# Redesigning a minibinder against a UspA-family protein

The target was a nucleotide-binding universal stress protein of the UspA family from Hyphomicrobiales, or possibly one domain of it.

Target sequence: MSSRYPLGTIMIHLPTVDVIPRLMNVAVPIARDHSAHIVGLHLIPRIPPDVVDPLGGEWLSMQMERDNQLAEEVGAAFNRAAATETISNSWLQLDARDVNATQLACRTCRNADLVVTAQAAEELPSYYRPEDLVLGAGRPVLVVPTSGDYTDVGHTVLIAWNGSREAARAAFDALPLIQKGAKVYILCVEAGHNEPGKGLVPGDALARTLSRHGLDVENMTSRPDRTSVGGEILNRASDLGADLIVMGCYGHSRLRETVFGGATQSIIDQMTVPILMSH

Starting minibinder: NFYLKDFIKYFSKWSEEKLDKKFGKFGKLAEKYIDRLEKNDDDNSYDREVLDYVMQILEAAIELLEEKKKK

Predicted starting complex, target first:
């Protein structure tokens, strides 16, 4: 029944009421499978000091009241949803005071085994980016599409593989989510650029290692022609009927070895099934 | 955006002169944070939050000023 490393704590990032039903529908079955505790996490953003000074204290007070009202609404909705599920749960509400809400979310999520968050959407603040949580939390993040119902994931899994540290982290972070009897595809994506030293990284060694976990694993190779790496991953997932995509997430920096911003952004913008990402 | 409606409601009481003076500062603030984002790819979530607030505020303020000038 239990895996060697079951999930103990699943943190669900809840910026608004609207995401609660969909995120709970994903997280509750996972929590039940693992006897995990669900934390509903809401962060009250700090109005940036540079914005406060020009507007004055009356605006600040009104904005703070609105943010507090939203937090109360999200908390009440989470508690109602959780009350019907017969699962261990708690509500965690934090004020961003010393760092911004994104940084506070990352620090807080470091205390969880799995983070569940929503795909970026128009109803969310425009600065919201799920990849910020992936890059900063140090824990796997399951990003859930804005539409659809995902109550039973991990039966047909596509692992995007390029041999990177981040892809390896994601592949092994995904093990608790892969159901017994699942079909697992390793999609070996060729380097989509003319960088020196880059080439196809074979997936056969990963497949052997995953097979020792009792998984039914199949390797595939794909070469993006005129499509992006992200588009290729999404197309293959659709062709195979995958209900979960697993992939690495890469940071931005002129001093970093890997840049994945456009491909990661494209996948998150166009996703059709939940995606587990690690950094 | 429910915050936008409250912003409009609160600042509609201000004179055109007071609006111009207060929100002129936000133009400079937007320029500052656009420049910061262009120069820094790393951990820029704070700057993105500031710019998001600033841009929404500027759009709302411009709309208010244009409506007042038409009257």
């Amino acid at each position: 029944m239990s895996s060697r490393y079951p999930l103990g704590t699943i943190m669900i990032h809840l910026p608004t009421v609207d995401v609660i039903p969909r995120l709970m529908n994903v997280a509750v079955p996972i929590a039940r499978d693992h006897s995990a505790h669900i934390v509903g996490l809401h962060l009250i953003p700090r109005i940036p000091p540079d914005v406060v000074d020009p507007l004055g204290g009356e605006w600040l007070s009104m904005q703070m009241e609105r943010d507090n009202q939203l937090a109360e609404e999200v908390g009440a909705a989470f508690n109602r949803a959780a009350a019907t599920e017969t699962i261990s749960n708690s509500w965690l509400q934090l004020d961003a005071r010393d760092v911004n809400a994104t940084q506070l979310a990352c620090r807080t999520c470091r205390n969880a085994d799995l983070v569940v968050t929503a795909q970026a959407a128009e109803e969310l603040p425009s600065y919201y980016r799920p990849e910020d949580l992936v890059l900063g939390a140090g824990r796997p993040v399951l990003v859930v599409p804005t539409s659809g119902d995902y109550t039973d994931v991990g039966h047909t899994v596509l692992i995007a593989w390029n041999g990177s540290r981040e892809a390896a982290r994601a592949a092994f972070d995904a093990l608790p989510l892969i159901q017994k009897g699942a079909k697992v595809y390793i999609l070996c994506v060729e380097a989509g650029h003319n960088e020196p030293g880059k080439g196809l990284v074979p997936g056969d060694a990963l497949a052997r290692t995953l097979s020792r976990h009792g998984l039914d694993v199949e390797n595939m190779t794909s070469r993006p022609d005129r499509t992006s790496v992200g588009g290729e991953i999404l197309n293959r997932a659709s062709d195979l009927g995958a209900d979960l995509i697993v992939m690495g997430c890469y940071g931005h920096s002129r001093l970093r070895e890997t840049v994945f911003g456009g491909a990661t952004q494209s996948i998150i913008d166009q996703m059709t099934v939940p995606i587990l990402m690690s950094h | 955006n429910f915050y936008l409606k409250d912003f409009i409601k609160y600042f509609s009481k201000w004179s055109e002169e007071k609006l111009d003076k207060k929100f002129g500062k936000f133009g400079k603030l937007a320029e500052k944070y656009i420049d910061r984002l262009e120069k820094n790819d790393d951990d820029n979530s704070y700057d993105r939050e500031v710019l998001d607030y600033v841009m929404q505020i500027l759009e709302a303020a411009i709309e208010l000023l244009e409506e007042k000038k038409k009257k």

All structures and changes in binding described here were computed, not measured.

## Step 1: F11R and D52E

The binder's F11, on helix 1, lay against the target's L55 and W59, while its D52, on helix 3, hydrogen-bonded to the target's S126. They became arginine and glutamate. The model indicated impaired binding, and the starting design remained the reference.

The mutant could not be placed on the target with confidence, so there were no new contacts to interpret. A charge on a hydrophobic patch could be costly, as could lengthening a hydrogen-bonding side chain, but this step did not separate the two.

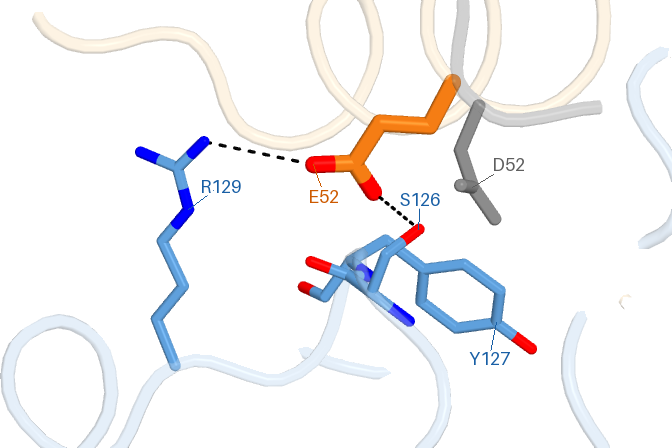
Close-up of D52E with target residues S126, Y127 and R129, showing the old side chain in gray, the new one in orange and the target in blue. Throughout, dashed lines are the polar contacts of just the one model drawn; only those that persist from model to model count as bonds in the text.

## Step 2: F7H

F7, on binder helix 1, rested against the target's W59 and was changed to histidine. The predictions suggested that this binder might well hold the target more avidly, and it became the reference.

H7 kept the contact with W59. Elsewhere, the binder's F2 reached the target's L124 and P125, and its Y10 hydrogen-bonded to the W59 backbone, while its D6 left the target's M62. A smaller, more polar ring probably suited a site bordered by both tryptophan and the target's Q63.

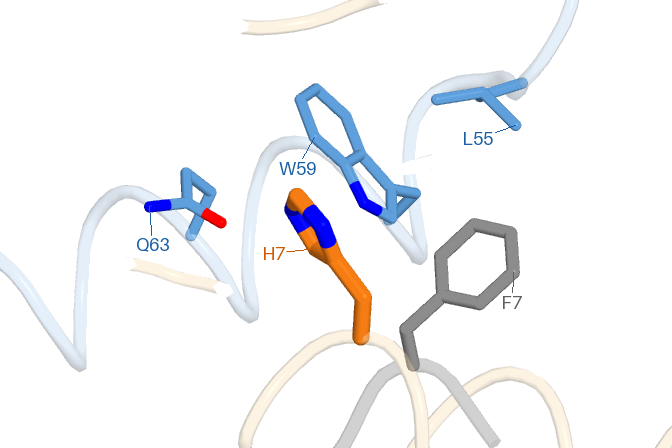
Close-up of F7H with target residues L55, W59 and Q63.

## Step 3: S45E

S45, on binder helix 3, hydrogen-bonded to the target's N100 and touched T102. When glutamate was evaluated here, the computed call was neutral, and the reference stood.

E45 hydrogen-bonded to both N100 and T102, but the binder lost the salt bridge from its K32 to the target's D50 and the hydrogen bond from its D43 to the target's Q103. The gains and losses may simply have cancelled.

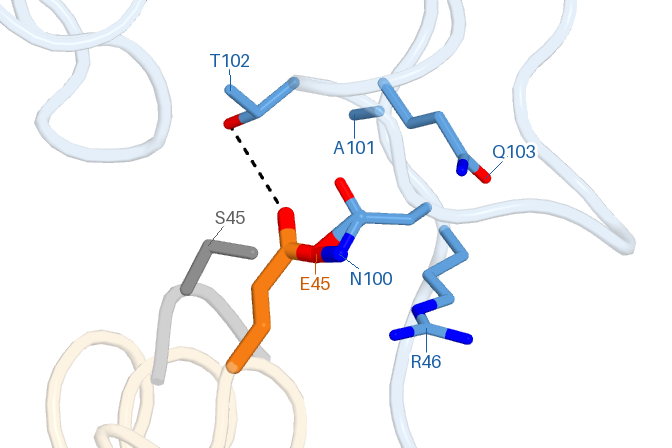
Close-up of S45E with target residues R46, N100, A101, T102 and Q103.

## Step 4: E49M

The binder's E49, on helix 3, lay against the target's N100 and Y127 and hydrogen-bonded to T102 and to the backbone of A101 and T102. With methionine installed, the design was predicted to be an equivalent binder, and the mutation was not kept.

M49 gave up those hydrogen bonds and settled against the target's P45, P48 and Y127. The binder's R48 and D52 also came into contact with Y127. Nonpolar packing apparently made up for the lost polar network.

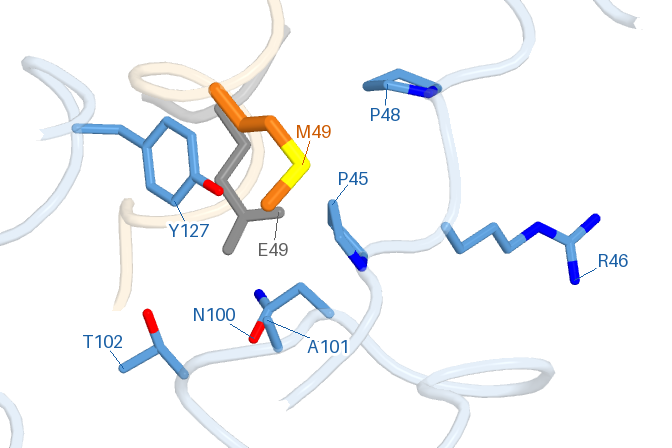
Close-up of E49M with target residues P45, R46, P48, N100, A101, T102 and Y127.

## Step 5: F2L and Y33R

The binder's F2, on helix 1, touched the target's T16, R66, L70, L124 and P125, with a backbone hydrogen bond to R66. Its Y33, on helix 2, lay against the target's D50 and hydrogen-bonded to it. Changing them to leucine and arginine brought a steep decline in predicted affinity, so the reference was retained.

L2 reached only P125. R33 formed a salt bridge with D50, but the binder's K32 lost its own, so one ion pair merely replaced another. Either the smaller side chain at position 2 or the disturbance around D50 could have been responsible.

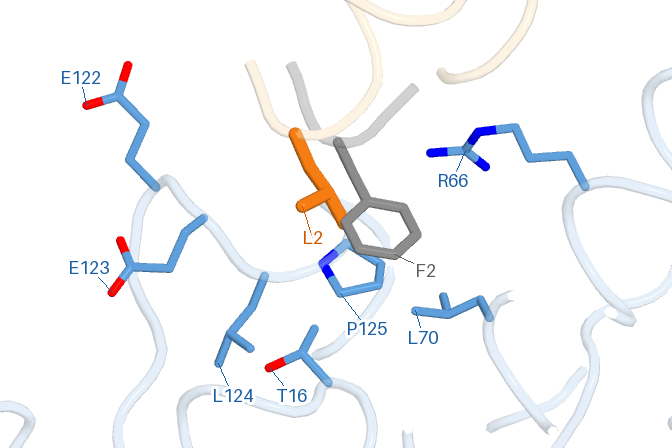
Close-up of F2L with target residues T16, R66, L70, E122, E123, L124 and P125.

## Step 6: R48Q and E49Y

On binder helix 3, R48 formed a salt bridge with the target's D132 while lying against the like-charged R129, and E49 held its network around the target's T102. They became glutamine and tyrosine. Modelled binding was impaired, and neither was carried forward.

Q48 only grazed R129 and had no salt bridge. Y49 met the target's P48 and Y127 and hydrogen-bonded to the R46 backbone, while the binder's D43 and S45 lost their hydrogen bonds to the target's Q103 and N100. Relieving the charge repulsion apparently did not repay so much lost polar contact.

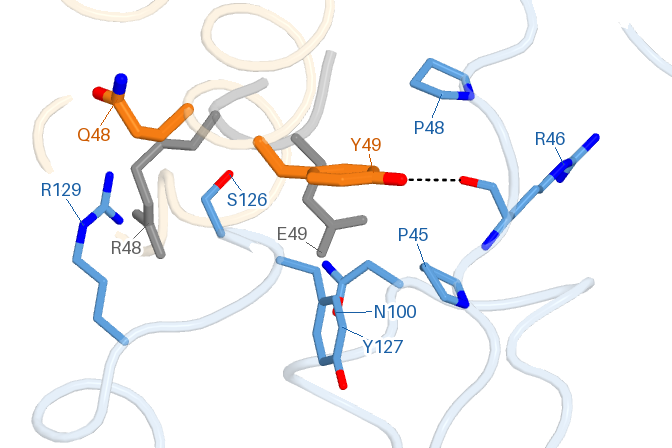
Close-up of E49Y and R48Q with target residues P45, R46, P48, N100, S126, Y127 and R129.

## Step 7: E49S and V50S

Next to E49 and its hydrogen bonds to the target's A101 and T102, the binder's V50 rested on the target's P48. Both were changed to serine. The resulting design was expected to bind far less avidly, and the reference stayed.

S49 merely brushed the target's Y127. S50 still touched P48, though the binder's Y46 no longer did. Serine was probably too short to supply either glutamate's hydrogen bonds or methionine's packing at position 49, and a hydroxyl at position 50 may have been a poor partner for proline.

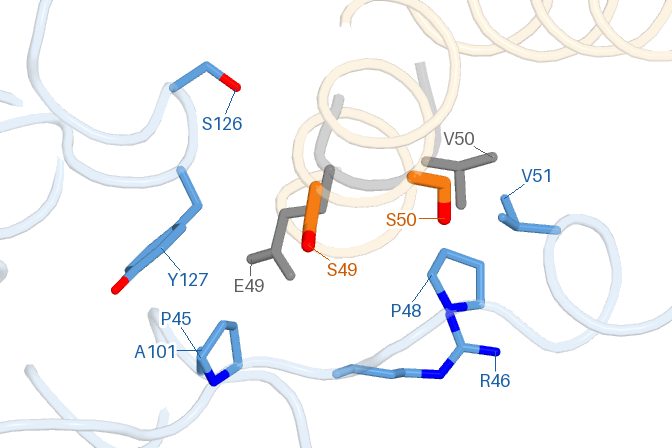
Close-up of E49S and V50S with target residues P45, R46, P48, V51, A101, S126 and Y127.

## Step 8: Y10F and Y53F

The binder's Y10, on helix 1, lay against the target's W59 and M62 and hydrogen-bonded to the W59 backbone. Its Y53, on helix 3, touched the target's I47, P48 and V51. Both became phenylalanine. The computed verdict was favorable, and the double mutant became the reference.

F10 lost the hydrogen bond but spanned E58, W59 and M62, while F53 stayed on P48 and V51. The binder's H7 gained a hydrogen bond to the target's Q63, and its I57 met the target's L55. Removing hydroxyls plausibly made these rings cheaper to bury against largely nonpolar surfaces, although neither mutation could be credited alone.

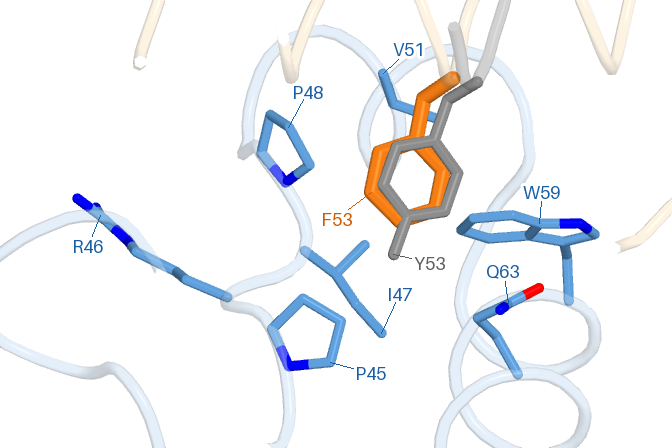
Close-up of Y53F with target residues P45, R46, I47, P48, V51, W59 and Q63.

## Step 9: F11M

The binder's F11, still against the target's L55 and W59, was replaced by methionine. This was predicted to make an inferior binder, and phenylalanine stayed.

M11 made no lasting contact with the target, and the hydrogen bond from the binder's H7 to Q63 disappeared. Hydrophobicity alone seemed insufficient, perhaps because a flexible chain could not reproduce the fit of the phenyl ring.

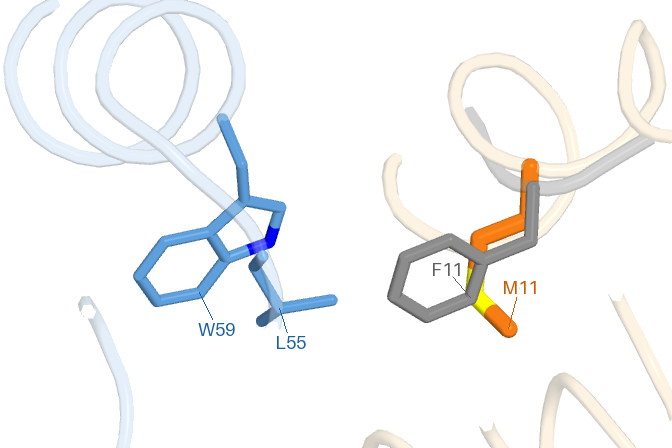
Close-up of F11M with target residues L55 and W59.

## Step 10: D6P and K18R

D6, on binder helix 1, lay against the target's R66 and formed a salt bridge with it, whereas K18, on helix 2, had no persistent partner on the target. They became proline and arginine. Predicted affinity fell below that of the reference, and the pair was dropped.

P6 touched R66 without pairing its charge, and R18 stayed clear of the target. The binder's Y3 and H7 lost hydrogen bonds to the target's D67 and Q63, though H7 gained one to W59. Proline was the likelier cause, since it removes both the acid and a backbone amide hydrogen from the helix.

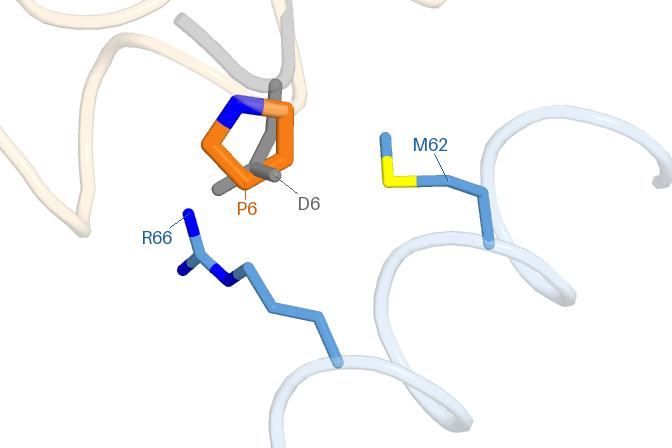
Close-up of D6P with target residues M62 and R66.

## Step 11: F2Q

In this reference, the binder's F2 touched the target's T16, R66, L70 and P125. With glutamine in its place, the model showed essentially unaltered binding, and the reference stood.

Q2 contacted only R66, but the binder's Y3 picked up L70 and its H7 hydrogen-bonded to the target's W59. The ring at position 2 thus seemed dispensable despite its broad footprint. That cast suspicion on Y33R in step 5, although leucine was never tested alone.

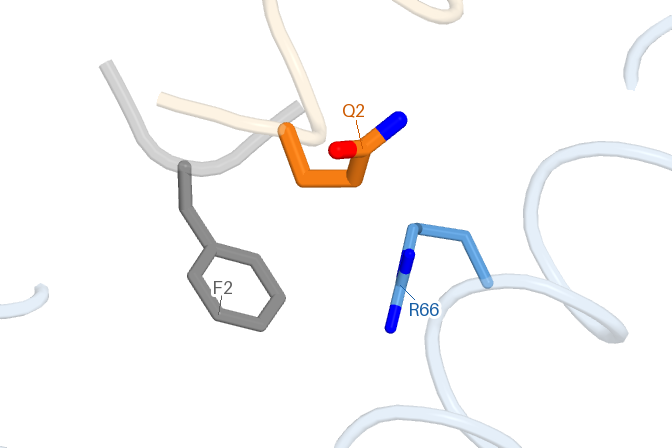
Close-up of F2Q with target residue R66, the old binder laid onto the new pose.

## Step 12: S45E and V50S

The binder's S45, beside the target's N100 and T102, became glutamate, and its V50, on the target's P48, became serine. The predictions suggested less avid binding, so neither was kept.

E45 touched N100 and T102, with a backbone hydrogen bond to N100, but sat near the like-charged D132 of the target. S50 remained on P48. Since S45E had been neutral on an earlier reference, losing valine's nonpolar surface was the likelier cost, though repulsion may have contributed.

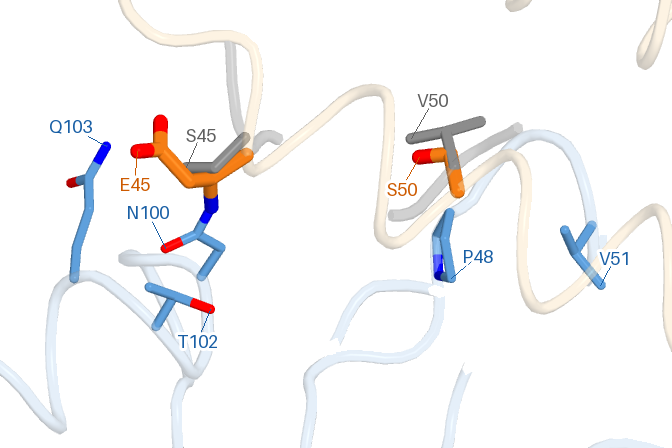
Close-up of S45E and V50S with target residues P48, V51, N100, T102 and Q103.

## Step 13: H7L and E49M

The binder's H7 lay against the target's W59 and hydrogen-bonded to Q63, while its E49 bonded to the target's N100, A101 and T102. They became leucine and methionine. The computed call was unfavorable, and the reference was unchanged.

L7 kept W59 but could not bond to Q63, and M49 touched only Y127. The binder's F11 also lost W59. Together with step 2, this suggested a preference for histidine over purely nonpolar residues at position 7. However, M49 packed less extensively than in step 4 and may have shared the cost.

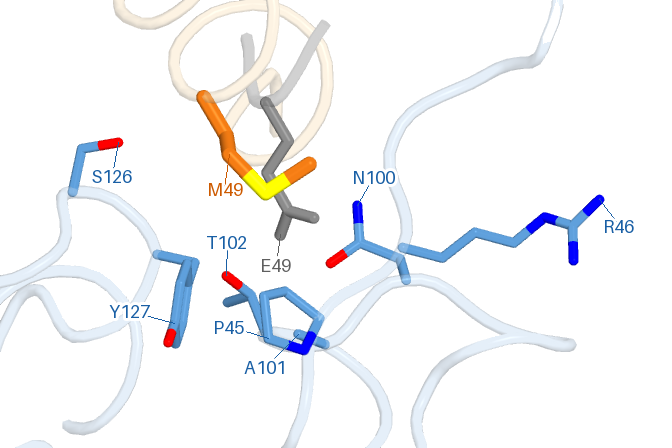
Close-up of E49M with target residues P45, R46, N100, A101, T102, S126 and Y127.

## Step 14: F10I

The binder's F10, spanning the target's E58, W59 and M62, was changed to isoleucine. The result was predicted to be a much inferior binder and was set aside.

I10 kept W59 and M62 but no longer reached E58, and the binder's F11 again lost W59. A short, branched side chain probably could not cover this stretch of target helix as tyrosine and phenylalanine had.

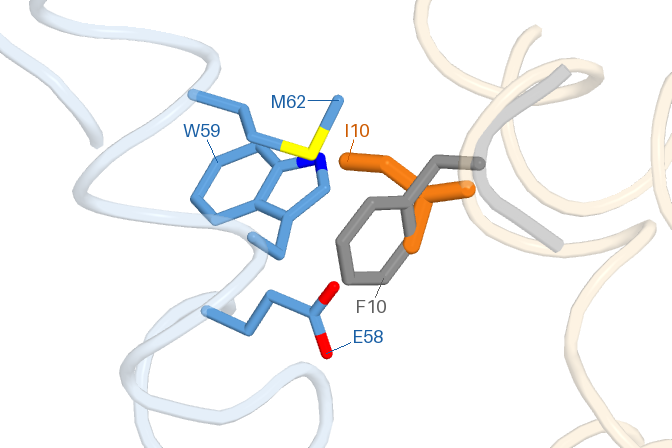
Close-up of F10I with target residues E58, W59 and M62.

## Step 15: F2Q and E59A

The binder's F2, against the target's T16, R66, L70 and P125, again became glutamine. The binder's E59, on helix 3 and without a regular target contact, became alanine. Predicted affinity improved, and this design became the reference.

As in step 11, Q2 touched only R66, while the binder's Y3 gained L70 and its H7 bonded to the target's W59. The binder's F53 also reached the target's P45, but A59 made no stable contact. Because F2Q alone had been neutral on the same reference, the gain appeared to depend on E59A, alone or in combination. The contacts did not explain it, though alanine might have stabilized the helix or removed an unhelpful charge.

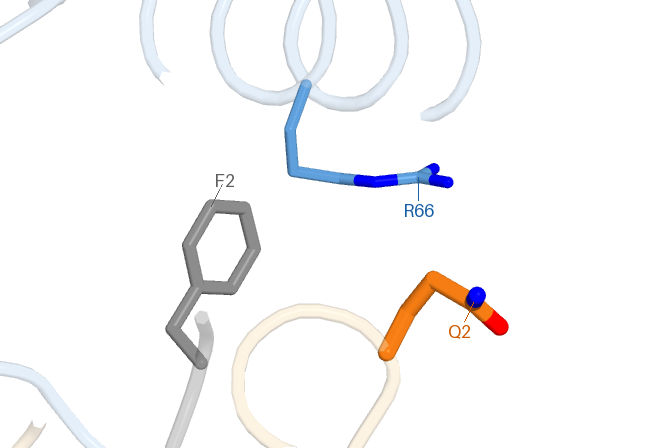
Close-up of F2Q with target residue R66, the old binder laid onto the new pose.

## Step 16: D6P and S45E

The binder's D6, salt-bridged to the target's R66, became proline, and its S45, hydrogen-bonded to the target's N100, became glutamate. Modelled binding was severely impaired, and the reference was kept.

E45 preserved a hydrogen bond to N100, but P6 lost the salt bridge. The binder's Q2 left R66, and its Y3 lost both its contact with the target's Q63 and its hydrogen bond to D67. The parallel with step 10 pointed to proline unsettling the start of helix 1, although D6P was never isolated.

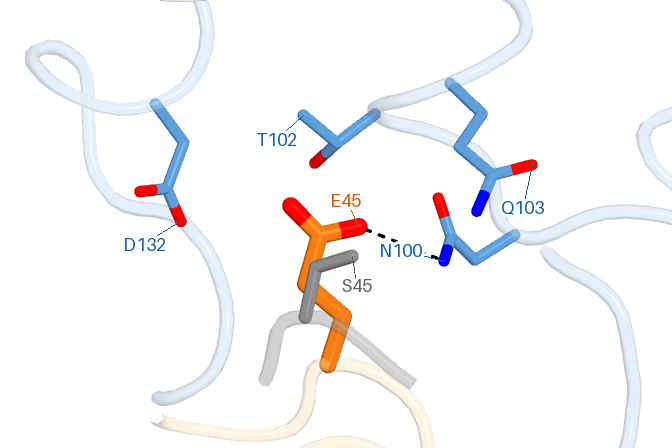
Close-up of S45E with target residues N100, T102, Q103 and D132.

## Step 17: F11W

The binder's F11, on the target's L55 and W59, was enlarged to tryptophan. This design was expected to bind far less avidly and was not adopted.

W11 touched the same residues, yet the binder's Q2 lost the target's R66, and its Y3 lost L70 and the hydrogen bond to D67. The larger ring may have shifted helix 1. With the arginine and methionine variants, this suggested a site closely matched to phenylalanine.

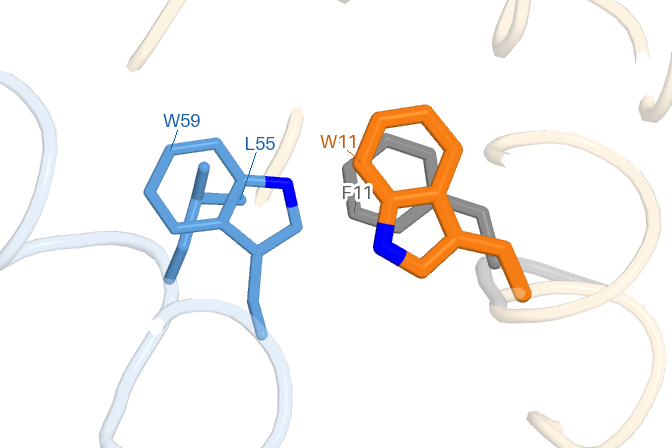
Close-up of F11W with target residues L55 and W59.

## The resulting design

The best design came from step 15 and carried F2Q, F7H, Y10F, Y53F and E59A. It was predicted to bind far better than the starting design, with a confidently modelled interface.

Final sequence: NQYLKDHIKFFSKWSEEKLDKKFGKFGKLAEKYIDRLEKNDDDNSYDREVLDFVMQILAAAIELLEEKKKK

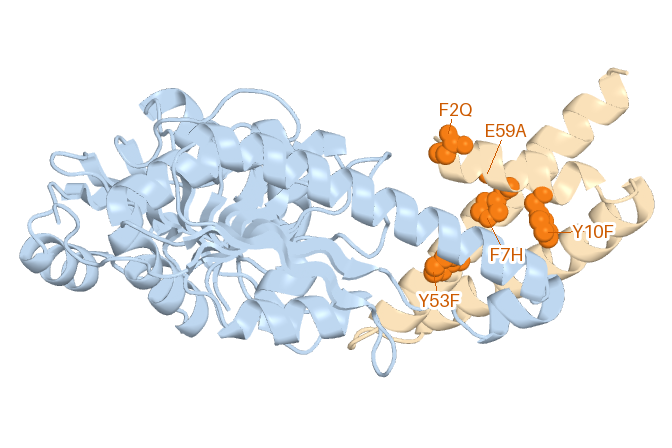
The whole final complex, with the target in pale blue, the binder in pale orange and the side chains that differ from the start as orange spheres.

## What this target wants from a binder

The predictions favored rings of the right size along the target's helical surface from L55 to M62. That meant phenylalanine at binder positions 10 and 11, and histidine at 7, where it could touch W59 and hydrogen-bond to W59 and Q63. The nonpolar surface around the target's P48 and V51 appeared to suit the binder's V50 and F53. The binder's F26 and I57 also covered L55 but were never varied.

Around this core, the favored designs kept polar anchors from binder to target: Y3 to D67, D6 to R66, K32 and Y33 to D50, R48 to D132, and S45 and E49 to the N100–T102 segment. Their individual worth was less certain, since most were changed only in pairs or not at all. Binder position 49 seemed to need reach, supplied by glutamate or, in one background, methionine. Position 2 tolerated glutamine, position 45 tolerated glutamate as a single change, and alanine at 59 appeared helpful without touching the target.

The predictions argued most directly against isoleucine at binder position 10 and methionine or tryptophan at 11. Paired mutations also cautioned against proline at 6, leucine at 7, arginine at 11 or 33, and serine at 49 or 50.